Researcher: The target is a DUF3368 domain-containing protein from Pseudomonadota: MMPDRAVINSGPLIALSLLGRLDILPLVFKEFWIPDAVYQEVAIAGIGRTGADDLRNPIWQRHLAPAPELDPLLIAELDVGEASVIALARKHYPCMAIIDEKHGRLVD

The starting antibody Fv, numbered sequentially along each chain, is: VH: QVQLQQSGAELVKPGASVKISCKASGYTFTDYIMNWVKQRPGKGLEWIGQIYIFWGLTNYNGKFKGKATLTADKSSSTAYMQFSSLTSEDSAVYFCAREKSSSSYSMAYWGQGTTLTVSS VL: DIQMTQTTSSLSASLGDRVSISCRASQDVLEYLNWYQQKPDGTVKLLIHYTDDLESGVPSRFSGSGFGTDYSLTITNLEQEDIATYFCQQGNSDTLTFGAGTKLEIK

Folding the sequences together gives this model.
């Protein structure tokens, strides 16, 4: 069962919400988390915009993860959302980090 | 070690309100969801609702909306459930239960239960 | 709301036996199905998370299985300490719901 867990970034989360397919996350993963920084960006800062209203539903809010302790090296190279995804994926190892990259960067 | 310590038994009259407490220790209180569960004598378990402590976000079973109010005090690591307009149907044991993780949908740690008796 | 049905309200078995307790959901719960044990003194304990993941400290003679709407808890080599009521609970909706429970007695 590897990996059964995931942490998702803003880009993929918005994409799934636009498709009406947030349900894919519980279909594929036993556990998944939305970092606080990602949620703030998508659901709060994006109020009235694509994907925001869906994510304020309690069925998705339960998947929020409070801000993790961030490795200074991650902060130096990534935005807070991406750094949070990686930090949480490491915390919950083995865990997939779902990051939307132009070149398809993946983190194990 | 995770522990959930609930307040003691309550004997109250119909129409009153009661506030049951659940003091948490052994973990970071704000990182988890606290659930509340009702069990009438000889009956099964019934989910009342939950509070995600960090954000204060609540979600209630529709049967308990307007009846139960879930709150928390982060400084004392204590979750509360307040019931209003009590009737004999509210006589039950009430549990607080912390989820395993916010994504697990399971209640890994349970309080000892608080017996509420509503009697004239 | 997703209704959870445990059709067997009580079950009697002998020490050393193998028993299975069934749980049926009114709709697909995507394996988000948990099992709890409530001892006669009222204490409640999570046994199994996500259909078949055994919680730490739970004896390996407990196991879970199922998919879709049909789930079961299996106990092998029954011991005296297994006298309890067993509840299933689904986590595939914003309202969590439990089965009515199956009381296990050992004779």

Modeller: All structures and binding effects here are predicted by computation, not measured in a laboratory.

Researcher: What happens with heavy S102T and light Y32N?

Modeller: The mutant ranks about level with the start, which remains the baseline. In CDR-H3, T102 gains hydrogen bonds to target W33 and R62. In CDR-L1, N32 loses the tyrosine's hydrogen bonds to the target backbone at P26 and F29. Gains and losses may cancel.

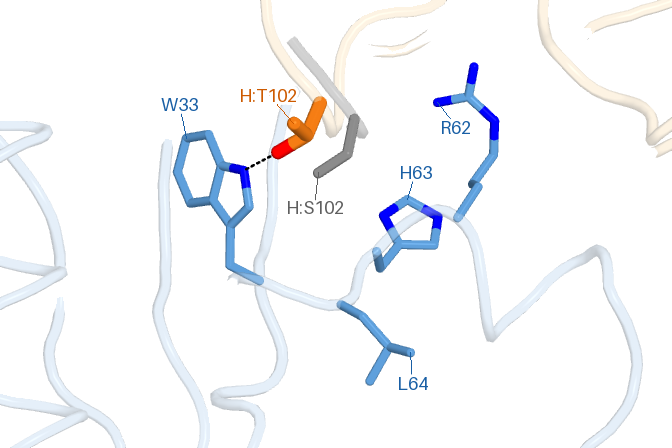
Heavy S102T near target W33, R62, H63 and L64, with the old side chain gray, the new one orange and the target blue. Throughout, dashed lines are the polar contacts of just the one model drawn; the text goes by what most predictions agree on, which may be fewer bonds.

Researcher: And heavy D31S and F54Y with light L30D?

Modeller: It ranks far lower, with no reliable binding pose. Heavy D31 and F54 originally lie against target P66, and light L30 against target L27. Putting a charge beside that leucine could be costly, but the mutations cannot be separated.

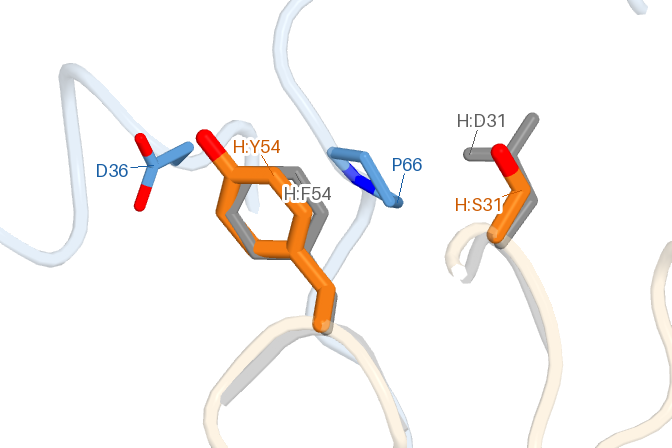
Heavy D31S and F54Y, overlaid on the earlier pose, near target D36 and P66.

Researcher: What about heavy W55M with heavy S102T?

Modeller: The modelled interaction gets stronger, and this becomes the baseline. In CDR-H2, tryptophan hydrogen-bonds to target D36 and also covers L64 through P66, whereas the flexible methionine lies against D36, Y39 and Q40. T102 only grazes the target. The pose shifts, giving heavy N59 a hydrogen bond to target Q61 but breaking heavy E99's salt bridge with target R62. The new overall fit may explain the gain.

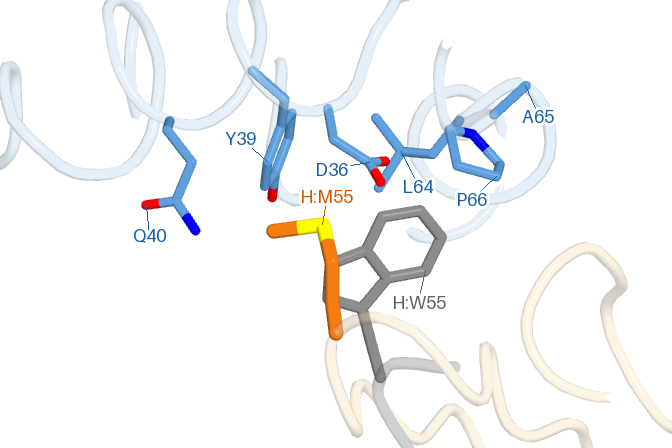
Heavy W55M among target D36, Y39, Q40, L64, A65 and P66.

Researcher: How does heavy S101I fare with light Y32R and D53A?

Modeller: It comes out far behind in the prediction, without a dependable pose. Heavy S101 has little contact to lose, but light Y32 rests against target K30 and light D53 forms a salt bridge with it. Removing the acid while adding arginine plausibly disfavors that lysine.

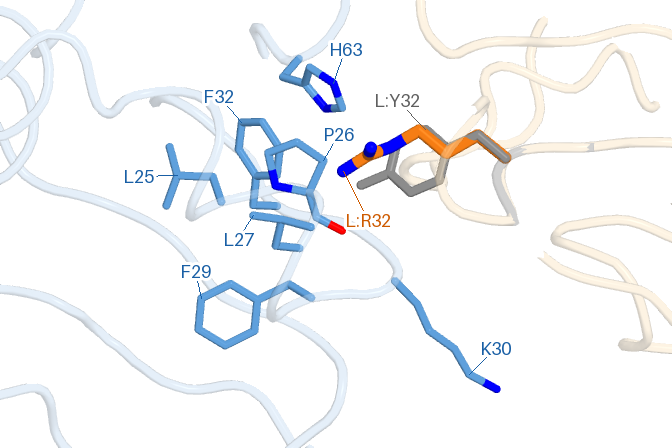
Light Y32R, overlaid on the earlier pose, near target P26, F29 and K30.

Researcher: Take heavy Y52I, L57I and S104T.

Modeller: This mutant ranks higher and is carried forward as the baseline. I52 gives up the tyrosine's contacts with target D36 and L64 through P66, joining I57 against target Q61. In CDR-H3, T104 keeps the serine's hydrogen bonds to target E31 and H63, and adds packing on E31 and a hydrogen bond to the R62 backbone. Threonine's extra methyl may improve the fit, though all three mutations share the credit.

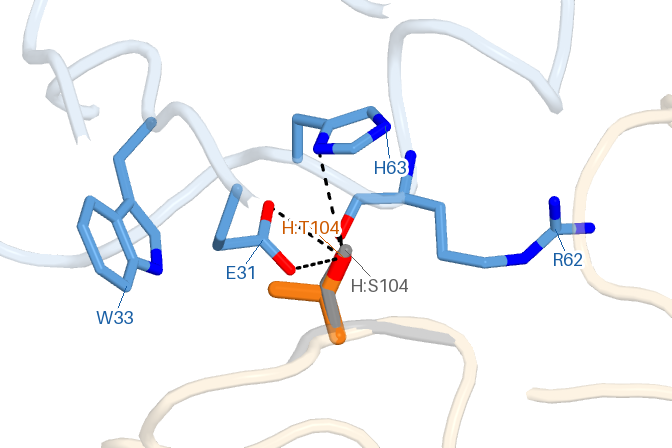
Heavy S104T among target E31, W33, R62 and H63.

Researcher: Next, heavy A108D with light D94E?

Modeller: The modelled interaction gets much weaker. In CDR-L3, the longer E94 keeps the aspartate's contacts with target P58 and R62 and adds a hydrogen bond to N57. Heavy 108 makes no lasting target contact as either residue, yet the pose moves and heavy T104 loses target E31.

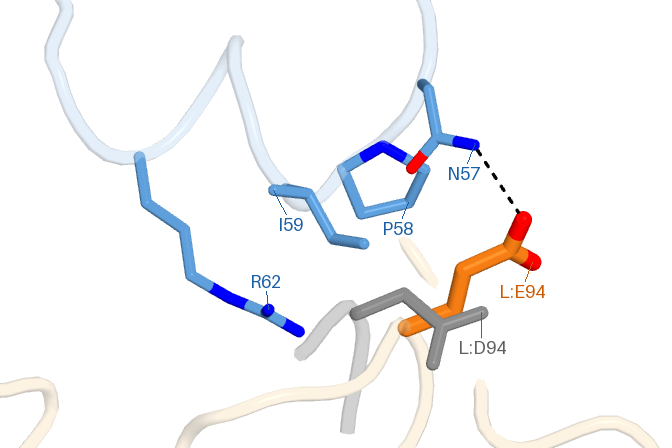
Light D94E near target N57, P58, I59 and R62.

Researcher: And light D94E paired with heavy D31R?

Modeller: The ranking is essentially unchanged, so the baseline stands. In CDR-H1, R31 still touches target P66 and adds backbone hydrogen bonds at target P66 and A67, with no evident net benefit. Light E94 keeps the aspartate's contacts. Its tolerance here suggests that heavy A108D causes the previous drop, indirectly.

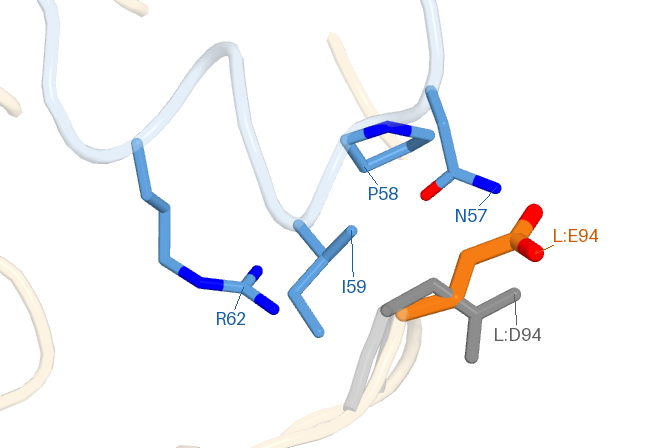
Light D94E beside target N57, P58, I59 and R62.

Researcher: What if heavy D31R comes with light N92Y?

Modeller: That pair comes out behind in the prediction. Heavy R31 makes the same hydrogen bonds but sits near target K91, another positive charge. Light 92 only brushes the target before and after, while heavy T104 loses target E31. Either the repulsion or that loss could contribute.

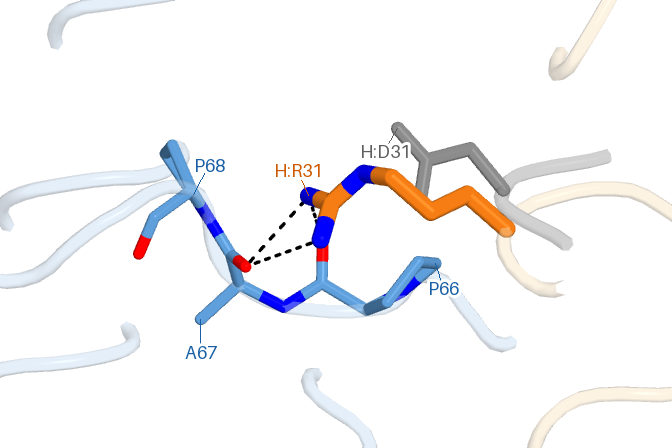
Heavy D31R near target P66, A67 and P68.

Researcher: How about heavy F54Y and T104S?

Modeller: The mutant ranks lower. Y54 keeps the phenylalanine's packing and adds hydrogen bonds to the target backbone at L64 and A65. S104 still bonds to target E31 and H63, but loses the packing on E31 and the bond to the R62 backbone. That fits a useful role for threonine's methyl, although Y54 may also cost something.

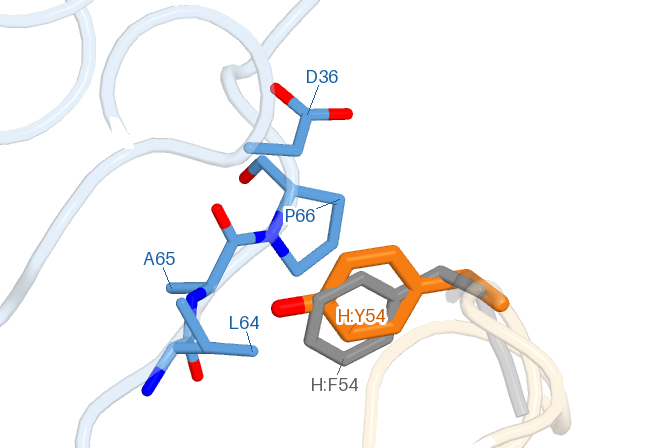
Heavy F54Y against target D36, L64, A65 and P66.

Researcher: What do heavy D31V and light L30W do?

Modeller: They fall far behind in the prediction, and no convincing pose emerges. In the baseline, heavy D31 touches target P66, and light L30 fits against target P26 and L27. Tryptophan may be too bulky there, but valine could also be responsible.

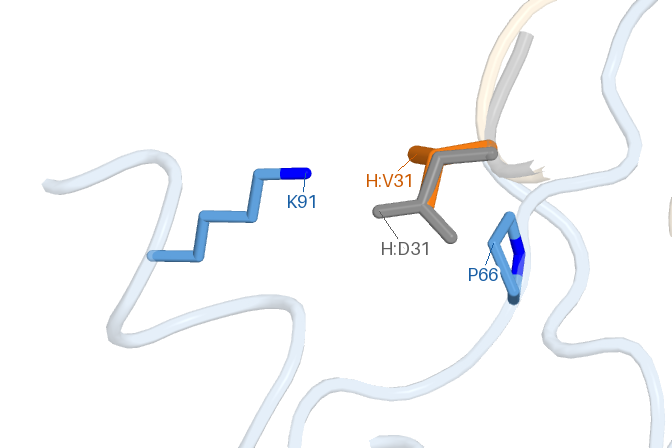
Heavy D31V, overlaid on the earlier pose, near target P66 and K91.

Researcher: And light S93Q with light D94H?

Modeller: The mutant ranks much lower, with its placement uncertain. Both original residues hydrogen-bond to target R62 through their backbones. Larger side chains might distort that loop, and histidine removes a negative charge near the arginine.

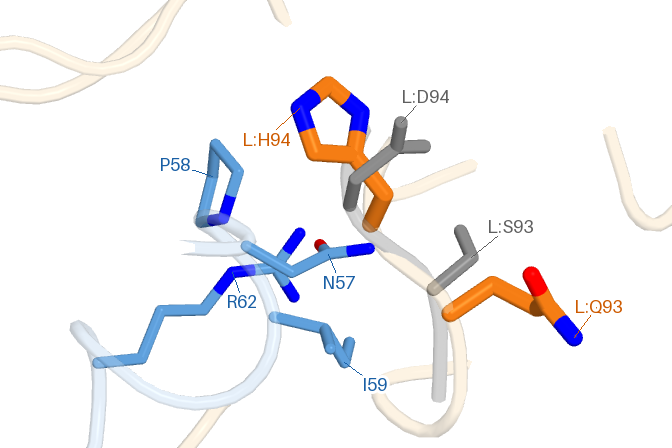
Light S93Q and D94H near target N57, P58, I59 and R62.

Researcher: Consider light Y50P, D53S and S93I.

Modeller: The modelled interaction is far weaker, with no trustworthy pose. The CDR-L2 mutations remove both the ring lying against target K30 and the acid pairing with it, a plausible cause. I93 may also disturb the backbone bond to target R62.

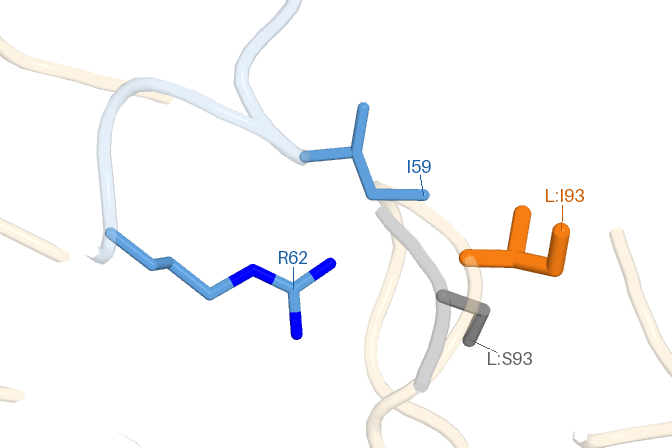
Light S93I near target I59 and R62.

Researcher: Where do heavy T102W and light Y50Q land?

Modeller: Far behind in the prediction. Heavy 102 trades target R5 for W33, A65, P66 and H92, while light Q50 stays against target K30 and bonds to its backbone. Despite the new contacts, heavy T104 loses target E31, perhaps because tryptophan displaces the loop.

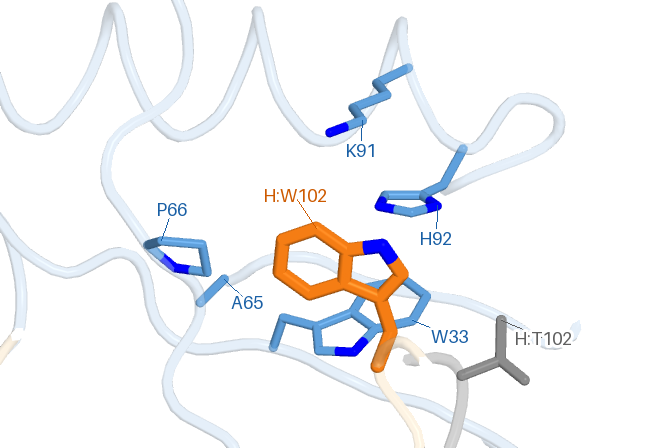
Heavy T102W near target W33, A65, P66 and H92, with the old binder overlaid on the new pose.

Researcher: What about heavy T102P with light N92Y?

Modeller: This ranks far lower. P102 meets target W33 instead of R5, and light Y92 hardly reaches the target. Heavy T104 loses its backbone bond to target E31, and heavy D31 and M55 also lose contacts. Proline's constrained backbone may reshape CDR-H3.

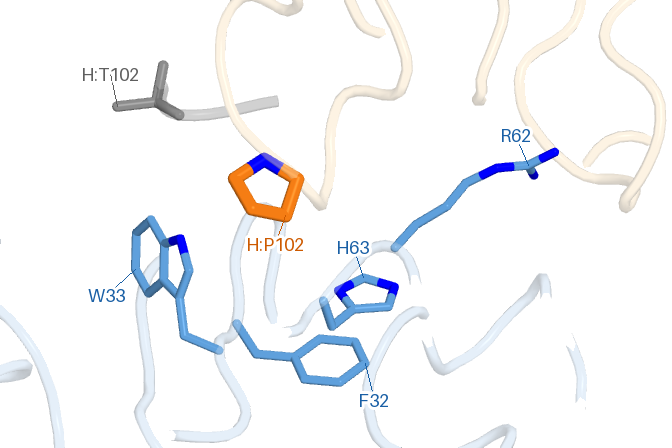
Heavy T102P near target F32, W33, R62 and H63, with the old binder overlaid on the new pose.

Researcher: And heavy T102V with heavy T104F?

Modeller: The modelled interaction weakens greatly. V102 also moves from target R5 to W33. F104 has no hydroxyl and lies against target K30, abandoning the hydrogen bonds to E31, R62 and H63. That loss probably matters, though valine's share is unknown.

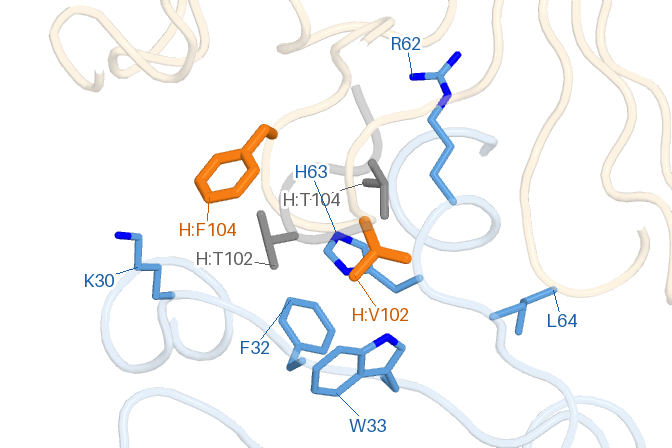
Heavy T102V and T104F near target K30, W33, R62 and H63, with the old binder overlaid on the new pose.

Researcher: How do heavy Y105N and light G91A compare?

Modeller: They come out behind in the prediction. Both original residues only skim the target. Heavy N105 now rests on target R62, while light A91 makes no stable contact. Heavy T104 again loses target E31, suggesting an indirect effect on the loop.

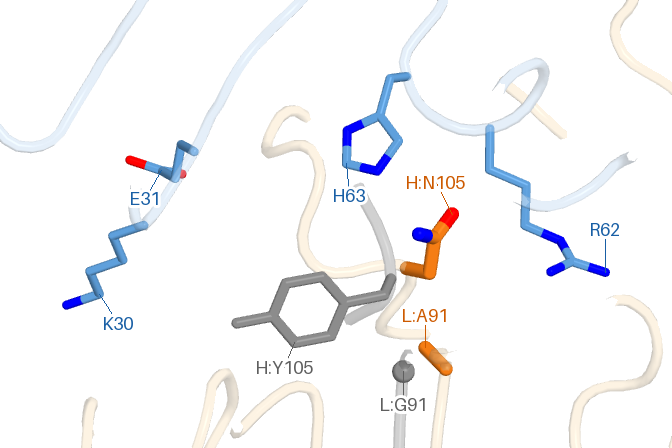
Heavy Y105N and light G91A near target K30, E31, R62 and H63.

Researcher: What happens with heavy T104P and light N92L and S93G?

Modeller: The mutant ranks far below the baseline. Light L92 stays peripheral, and light G93 keeps the backbone bond to target R62. Heavy P104, lacking both a hydroxyl and a backbone NH, loses the threonine's hydrogen bonds, making it the likeliest cause. Heavy Q50, M55 and I57 lose contacts too.

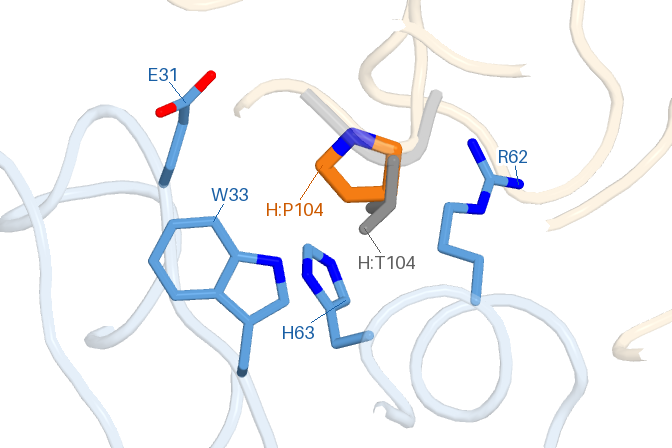
Heavy T104P near target E31, W33, R62 and H63.

Researcher: Which design is best overall?

Modeller: The one carrying heavy Y52I, W55M, L57I, S102T and S104T, with the light chain unchanged. It ranks far above the start, and its predicted interface is confident: VH: QVQLQQSGAELVKPGASVKISCKASGYTFTDYIMNWVKQRPGKGLEWIGQIIIFMGITNYNGKFKGKATLTADKSSSTAYMQFSSLTSEDSAVYFCAREKSTSTYSMAYWGQGTTLTVSS VL: DIQMTQTTSSLSASLGDRVSISCRASQDVLEYLNWYQQKPDGTVKLLIHYTDDLESGVPSRFSGSGFGTDYSLTITNLEQEDIATYFCQQGNSDTLTFGAGTKLEIK

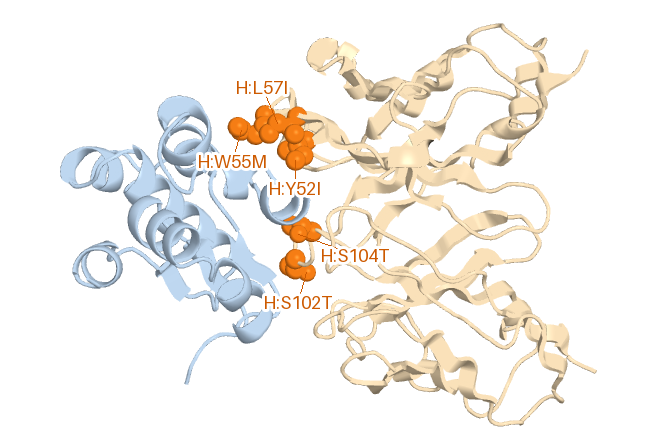
The final complex, with the target pale blue, the binder pale orange and the mutated side chains as orange spheres.

Researcher: What does this target want from a binder?

Modeller: The predictions favor a small hydroxyl-bearing residue at heavy 104, preferably threonine, engaging target E31, R62 and H63. Target R62 is also held by heavy Q50 and the backbone of light S93 and D94. In CDR-H2, they favor hydrophobic side chains: isoleucines at 52 and 57 against target Q61, phenylalanine at 54 over L64 through P66, and methionine at 55 against D36, Y39 and Q40. On the light chain, they favor keeping L30 against target P26 and L27, and tyrosines 32 and 50 with acidic D53 around target K30.

They disfavor stripping those partners from target K30, putting bulky residues or proline at heavy 102 or 104, and making nearby changes that pull heavy T104 off target E31, even when new contacts appear. Because every mutant combines mutations, these preferences for individual positions remain inferences.